The starting design was a small protein of three helices, which lay with its second and third helices against a largely helical surface of a bacterial phosphoglycolate phosphatase. Every structure and binding outcome described here was computed, and none came from experiment.

Target sequence: MSARGPRPSAVIFDLDGTLVDSLADIATAMNAALAELGLRGHAPAAYRDFIGDGVEPMAQRALPPERRDPVSVAACVALWRPRYLAGLVEQTRPYPGISELLAALTARGLRLAVLSNKADDLTARIVAALFPGSPFAEVRGAREGVPKKPDPTAALAIAEALGAAPEGCLYVGDTAIDLETAQAAAMVPVGVLWGFRPEQLRERAPARLLERPPELLNLL

Starting binder sequence: MSRRERRLKRLLVSAGFSEEDAEDIYEYIVKKVEAALPPDDPEYEEAIEAKVRRLVAIQRRVQRRR

The predicted pose of the binder on its target:
């Protein structure tokens, strides 16, 4: 037990690439938006590199370099959103082991939350669709006037709402943004290798790196 | 605008989608269904309605939690 901090009382999860494999639905909707603009789409795998810091940066990366001005990005996002909503969770599923993990954490008395840079309404809809038992006490996506990850503001607000000290929060995510968020919030960073950016996590080599969801229980 | 189209758009709005979102969602659902089924296919209208009802059910769960 020598490397362990305080016993955790809460777990905060990223959504896309951590709880749910949403790559196909995100990519399908963006490729349809790009096609509407007369532009070439991308292989779904390329979207692993575009996702994580909000829809506007994702759209910007998907657009050709000459179409990355803010007006063009906003138009692309406006096309993407209804396409994503129309096919919501058609291909999106929890990663294997996630549902069992959430149940096990709840049974152990941990408070659970979601924090995503995805729009707040989309975050809420996906969680409602895929986790109907409502295991999360807090579910937050990107909100007007609240800085996105890696700014710690939303993570700290969640810890407060959960009644947890930051040092007692495991922050679980699949990208470098999540590790940075945890560090900025003085929370315990936990990287997961099953999501979108395992290479980022291997390069950062955080002390806690998981290959499969049940391994999180070893950190309690 | 058909009676079904008007009803389904209103259903989306009553479930909590903005009027703009409901319009855009409906239009794209029609495009998706038309990619697989011609408008005269006997399952065309039901396919559109099924996709709309699925979104409404999700949104009503979100509203009950707020």
């Amino acid at each position: 037990m020598s490397a362990r901090g305080p016993r955790p009382s809460a777990v905060i999860f990223d959504l896309d690439g951590t709880l749910v494999d949403s790559l196909a639905d995100i990519a399908t909707a963006m490729n349809a938006a790009l096609a509407e603009l007369g532009l070439r789409g991308h292989a779904p795998a390329a979207y692993r590199d575009f996702i994580g810091d909000g829809v506007e940066p994702m759209a910007q990366r998907a657009l050709p370099p000459e179409r990355r001005d803010p007006v063009s990005v906003a138009a692309c996002v406006a096309l993407w959103r209804p396409r994503y909503l129309a096919g919501l969770v058609e291909q999106t599923r929890p990663y294997p082991g996630i549902s069992e993990l959430l149940a096990a954490l709840t049974a152990r008395g941990l408070r659970l939350a979601v924090l995503s840079n995805k729009a707040d309404d989309l975050t809420a809809r996906i969680v409602a669709a895929l986790f109907p038992g409502s295991p999360f006490a807090e579910v937050r996506g990107a909100r007007e006037g609240v800085p996105k990850k890696p700014d710690p503001t939303a993570a700290l607000a969640i810890a407060e709402a959960l009644g947890a000290a930051p040092e007692g929060c495991l922050y679980v995510g699949d990208t470098a943004i999540d590790l940075e968020t945890a560090q900025a919030a003085a929370m315990v960073p936990v990287g997961v290798l099953w999501g979108f950016r395992p290479e980022q996590l291997r390069e950062r080599a955080p002390a806690r790196l998981l290959e499969r969801p049940p391994e999180l229980l070893n950190l309690l | 605008m058909s009676r079904r189209e008007r009803r389904l758009k209103r259903l989306l709005v009553s479930a909590g989608f903005s009027e703009e979102d409901a319009e855009d969602i409906y239009e794209y659902i029609v495009k998706k269904v038309e990619a697989a089924l011609p408008p005269d296919d006997p399952e065309y209208e039901e396919a559109i309605e099924a996709k709309v009802r699925r979104l409404v059910a999700i949104q009503r769960r979100v509203q009950r939690r707020r």

The binder's Ile25, Tyr28 and Leu55 rested on the target helix carrying Pro82, Arg83, Leu85 and Ala86, while Ile58 and Val62 met a neighbouring helix around Arg125. Salt bridges ran from the binder's Asp21 to target Arg81, from Lys31 to Glu36, and from Lys32 and Lys51 to Glu90. Each round made replacements in the best design so far, called the baseline.

The first round changed the binder's Ala47 to Glu, at a third-helix position without steady target contact. The predicted association with the target was essentially unaltered. The glutamate also stayed clear of the target, so its charge presumably had little to act on.

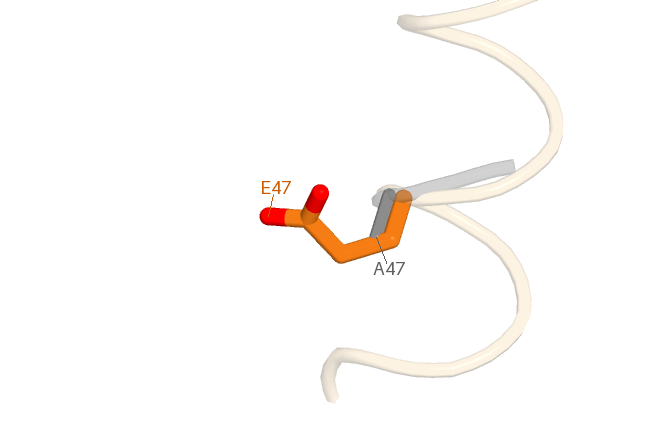
Ala47 to Glu, with the old side chain in gray and the new in orange; target residues, blue in these close-ups, are too distant to appear. These views use one predicted model apiece and draw its polar contacts as dashes; the discussion ignores those that don't recur across predictions.

Round two changed Leu55 to Phe, where the third-helix leucine had packed against target Leu85. This made for a far worse predicted binder. No reliable pose emerged, which suggested that a rigid aromatic ring fitted poorly where the leucine had sat.

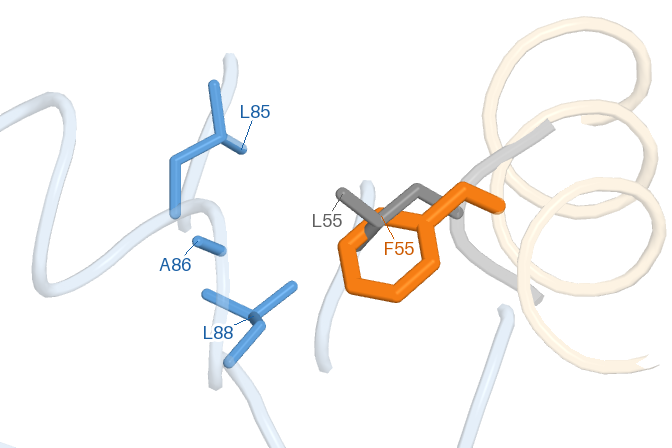
Leu55 to Phe, with target Leu85, Ala86 and Leu88.

Round three paired Phe17 to Gln with Arg66 to Tyr. The phenylalanine, in a loop, had lain against target Arg125, and the terminal arginine had grazed Ala124. The pair seemed to leave predicted complex formation unaffected. Gln17 only brushed the target's Arg81, Leu85 and Arg125, and Tyr66 found no steady partner. A new hydrogen bond from the backbone of binder Ala15 to Arg125 may have offset the lost packing.

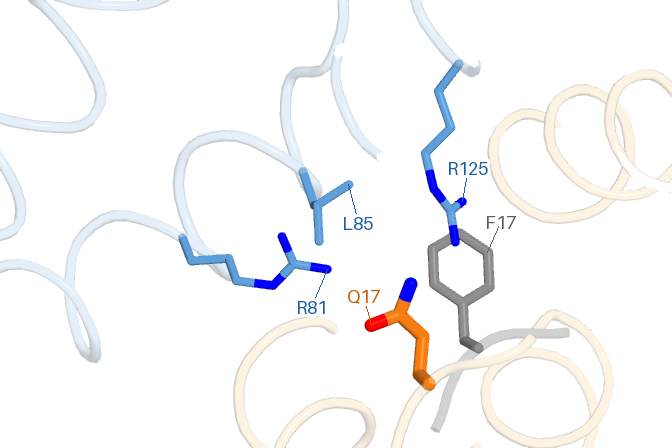
Phe17 to Gln, with target Arg81, Leu85 and Arg125.

Round four changed Arg66 to Val, again at the residue skimming target Ala124. Predicted affinity stayed about the same. The valine made no lasting contact, while the binder's Phe17 gained packing on Leu85 and its Arg61 lost a hydrogen bond to the Ala128 backbone. The chain end apparently contributed little.

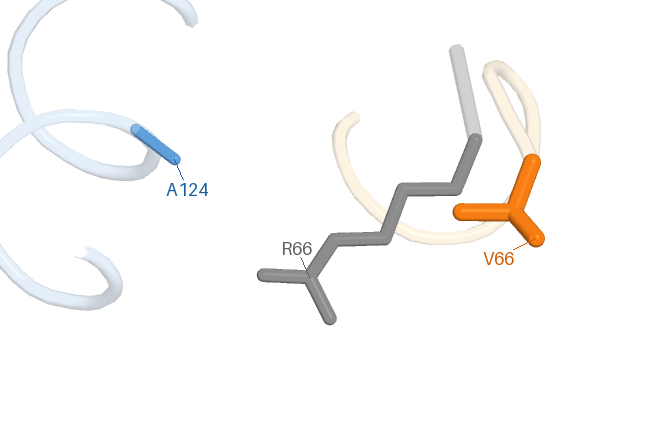
Arg66 to Val, with target Ala124.

Round five combined Tyr28 to Phe, in the second helix, with Leu55 to Tyr. The old residues had packed on target Arg83 and Ala86, and on Leu85, respectively. The modelled hold on the target loosened greatly. The binder had no dependable placement; another ring at position 55 was the likelier cause, although the lost hydroxyl at 28 could not be assessed separately.

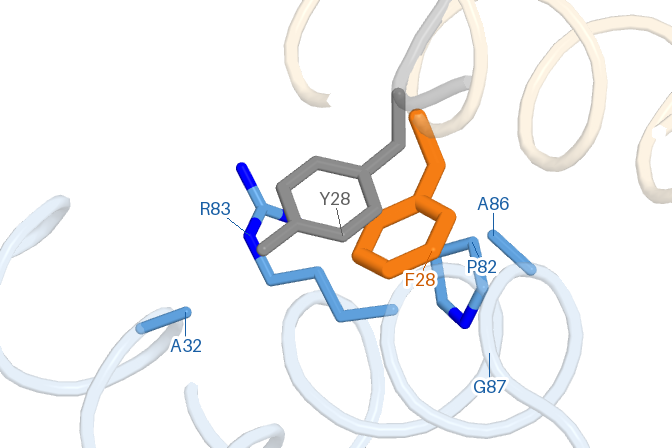
Tyr28 to Phe, overlaid on the earlier pose, with target Pro82, Arg83, Ala86 and Gly87.

Round six made Ile25 to Leu and Arg61 to Ala. The isoleucine had covered target Pro82 and Leu85, and the arginine had packed on Ala128 and hydrogen-bonded to its backbone. The computed verdict was strongly detrimental. Leu25 now met Leu85 and Ala86, and Ala61 hardly reached Ala128. Either the altered branching at 25 or the loss of the long hydrogen-bond donor at 61 could have been responsible.

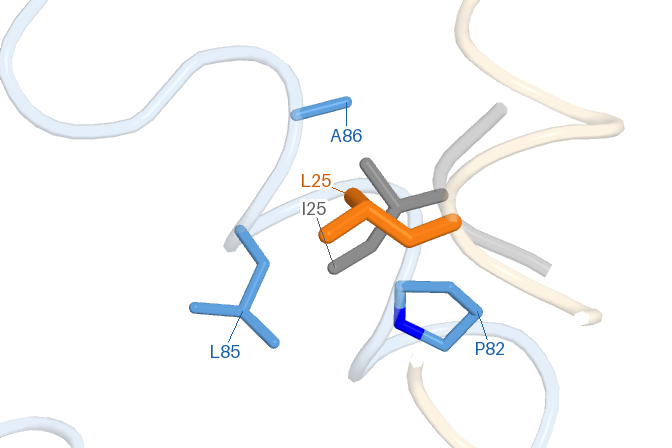
Ile25 to Leu, with target Pro82, Leu85 and Ala86.

Round seven joined Lys31 to Ile with Leu55 to Trp. The second-helix lysine had paired with target Glu36 while lying near the like-charged Arg83, and the leucine had touched Leu85. The predicted association weakened sharply. No convincing pose was found, plausibly because tryptophan was too bulky for position 55, though the salt bridge had been removed as well.

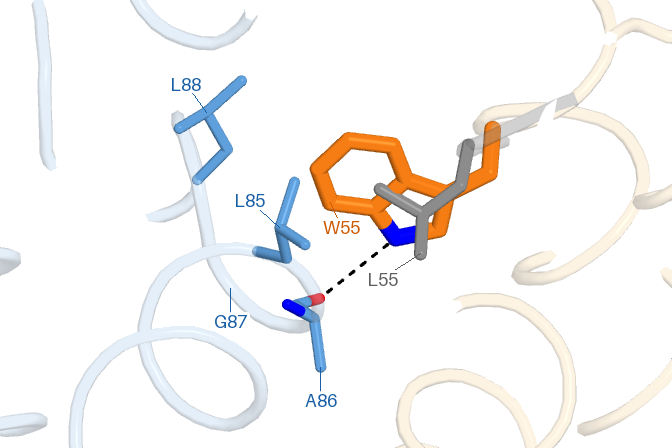
Leu55 to Trp, with target Leu85, Ala86, Gly87 and Leu88.

Round eight tested Leu55 to Tyr alone, at the same contact with target Leu85. The result was a much poorer predicted binder. It again lacked a trustworthy pose, showing that this replacement was enough to account for a loss like that of round five.

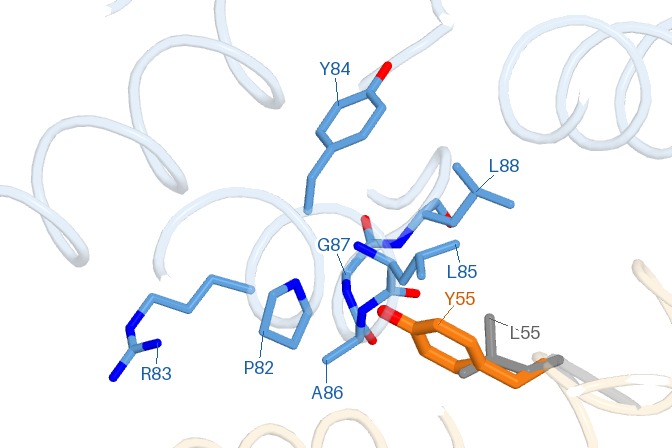
Leu55 to Tyr, overlaid on the earlier pose, with target residues Pro82 through Leu88.

Round nine changed Phe17 to Glu, at the loop position lying against target Arg125. This seemed to favor complex formation in the prediction, and the variant became the new baseline. Glu17 formed a salt bridge with Arg125, a likely source of the gain. The binder's Lys32 also settled on Ala86 and Gly87, while its Lys31 lost the bridge to Glu36.

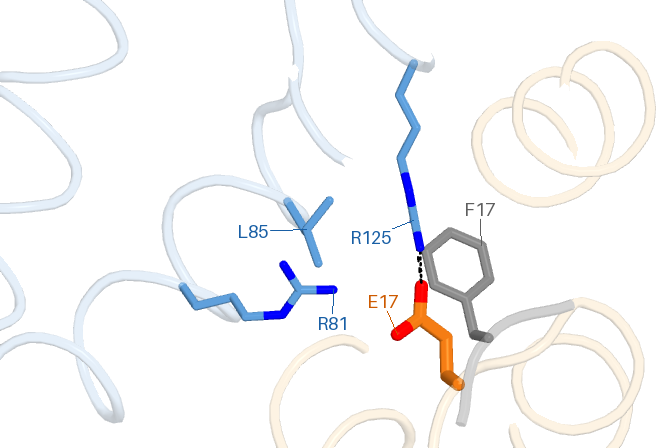
Phe17 to Glu, with target Arg81, Leu85 and Arg125.

Round ten introduced Ile25 to Gly, Lys51 to Gln, Ile58 to Val and Val62 to Ile. On the target, Ile25 had touched Pro82 and Leu85, Lys51 had bridged to Glu90, Ile58 had met Arg125 and Ala129, and Val62 had met Ala124 and Arg125. Predicted affinity was severely compromised. No pose could be assigned with confidence. Glycine removes packing and tends to destabilize helices, but a charge and two other packing residues changed with it, so the cause remained unresolved.

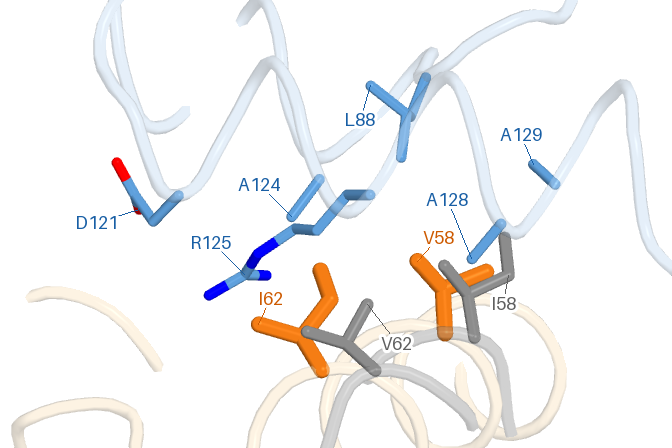
Val62 to Ile and Ile58 to Val, overlaid on the earlier pose, with target Leu88, Ala124, Arg125, Ala128 and Ala129.

Round eleven made Arg4 to Phe and Lys9 to Ile in the first helix, and Glu19 to Arg and Tyr28 to Val in the second. Only the tyrosine had steadily engaged the target, packing on and hydrogen-bonding to Arg83. The modelled hold tightened, and all four replacements were carried forward. Val28 packed on Pro82, Arg83 and Ala86, the other three remained off the interface, and binder Lys32 left Gly87. A compact nonpolar group may have suited this patch, although indirect effects of the other replacements could not be excluded.

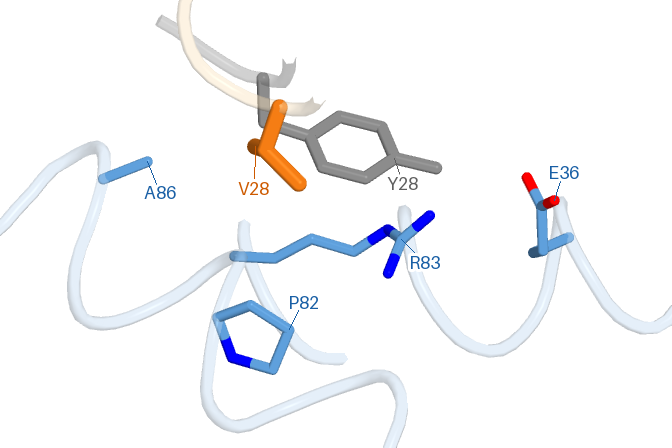
Tyr28 to Val, with target Glu36, Pro82, Arg83 and Ala86.

Round twelve changed Ile25 to Val, at the contact with target Pro82 and Leu85. The replacement was computed to be inconsequential and was not kept. Valine preserved both contacts and added Ala86, so a smaller side chain with the same beta-branching apparently sufficed.

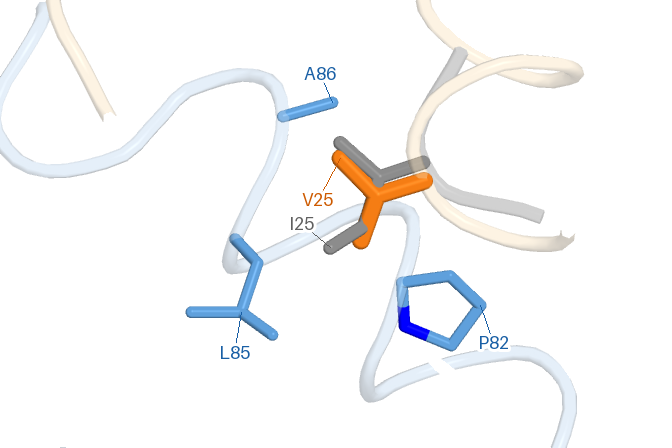
Ile25 to Val, with target Pro82, Leu85 and Ala86.

Round thirteen combined Leu12 to Met, at a first-helix position away from the interface, with Glu17 to Phe, at the salt bridge to target Arg125. The predicted association strengthened, and both entered the baseline. Met12 made no steady contact, and Phe17 packed on Arg125 again. The binder's Asp21 regained its bridge to Arg81, near the like-charged Asp121; Ile25 shifted from Pro82 to Ala86, and Ile29 largely left Ala86. The contacts did not explain why undoing round nine now accompanied a gain. Met12 may have contributed, or the preference at 17 may have depended on the intervening replacements.

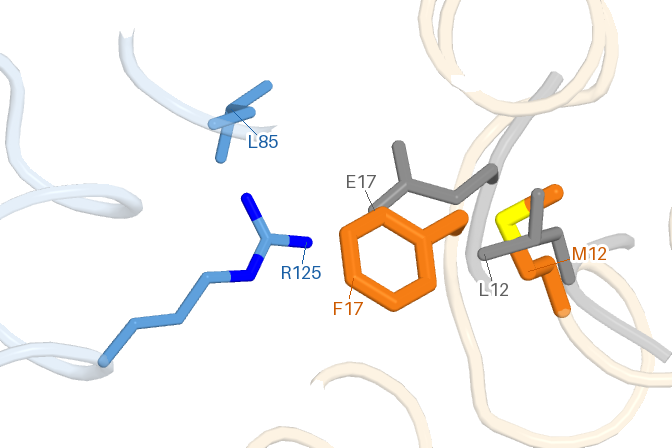
Glu17 to Phe and Leu12 to Met, with target Leu85 and Arg125.

Round fourteen made Asp21 to Val, Val28 to Ala, Lys51 to Ile and Leu55 to Gln. The charged residues had bridged to target Arg81 and Glu90, Val28 had covered Pro82, Arg83 and Ala86, and Leu55 had met Leu85. Together these made for a far weaker predicted binder. No credible pose remained, probably because charge pairing and nonpolar packing were stripped away at once.

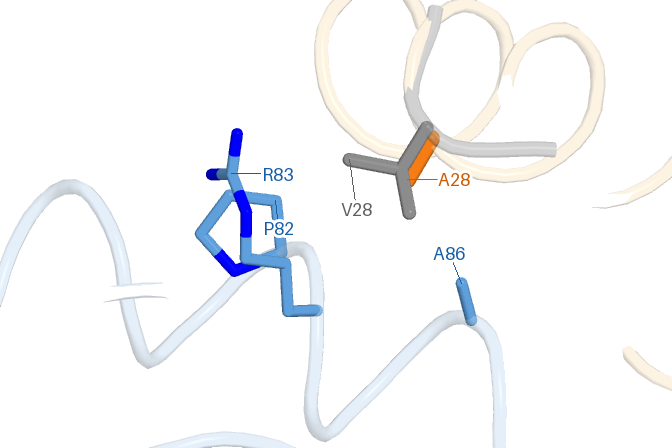
Val28 to Ala, overlaid on the earlier pose, with target Pro82, Arg83 and Ala86.

Round fifteen introduced Val28 to Glu, Ile29 to Met, Leu55 to Tyr and Arg65 to Trp. Val28 had packed on the target's Pro82, Arg83 and Ala86, and Leu55 on Leu85; Ile29 had only grazed Ala86, and Arg65 the stretch around Ser134 to Val139. The set seemed to strongly disfavor complex formation in the model. Glu28 kept Arg83 and Ala86, Met29 packed on Ala86, and Trp65 lay on Val127, Ala128 and Ser134. Tyr55 packed around Leu85 and hydrogen-bonded to the backbone from there to Leu88. However, binder Lys51 lost its bridge to Glu90, and Arg54 its bond to the Leu88 backbone. The ring may have displaced these neighbours, though no single replacement could be blamed.

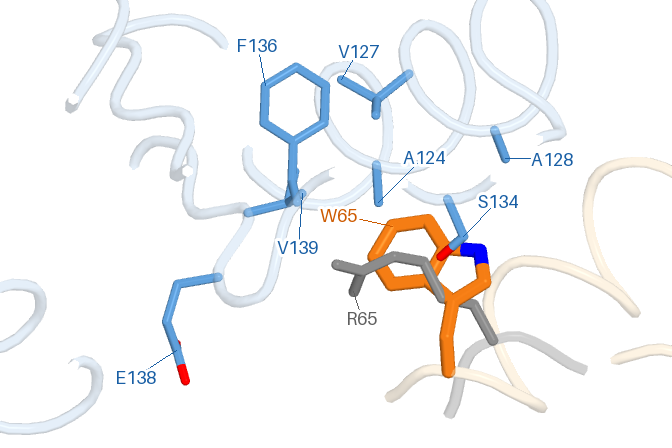
Arg65 to Trp, with target Val127, Ala128, Ser134 and nearby residues.

The best design was that of round thirteen, predicted to bind far better than the start and with a confidently modelled interface. It carried Phe4, Ile9, Met12, Arg19 and Val28, of which only Val28 steadily touched the target.

Final binder sequence: MSRFERRLIRLMVSAGFSREDAEDIYEVIVKKVEAALPPDDPEYEEAIEAKVRRLVAIQRRVQRRR

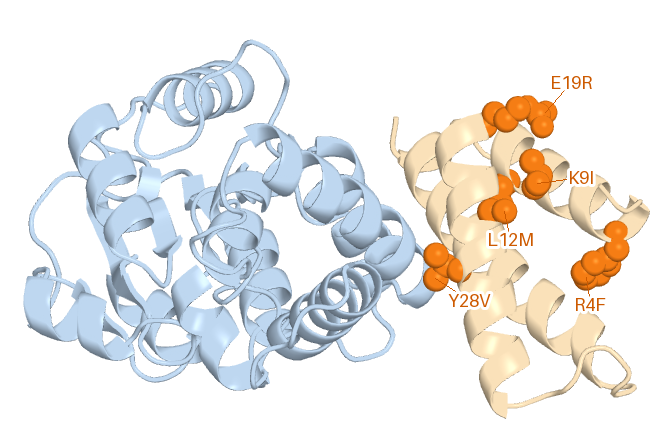
The final complex, with the target pale blue, the binder pale orange and side chains differing from the start as orange spheres.

The predictions favored aliphatic side chains along the target's Pro82 to Ala86 surface: Leu at binder position 55, Ile or Val at 25, and Val at 28, although that valine was never tested alone. Around target Arg125, the best design packed with Ile58 and Val62 and hydrogen-bonded through Gln59, while position 17 accepted Phe, Glu or Gln. It also kept Asp21 against Arg81, Lys32 and Lys51 against Glu90, and Arg54 and Arg61 against the target backbone, whereas positions 47 and 66 tolerated the changes tried. The predictions argued most clearly against aromatic rings at 55 and, less specifically, against combinations that removed packing together with salt bridges or hydrogen bonds.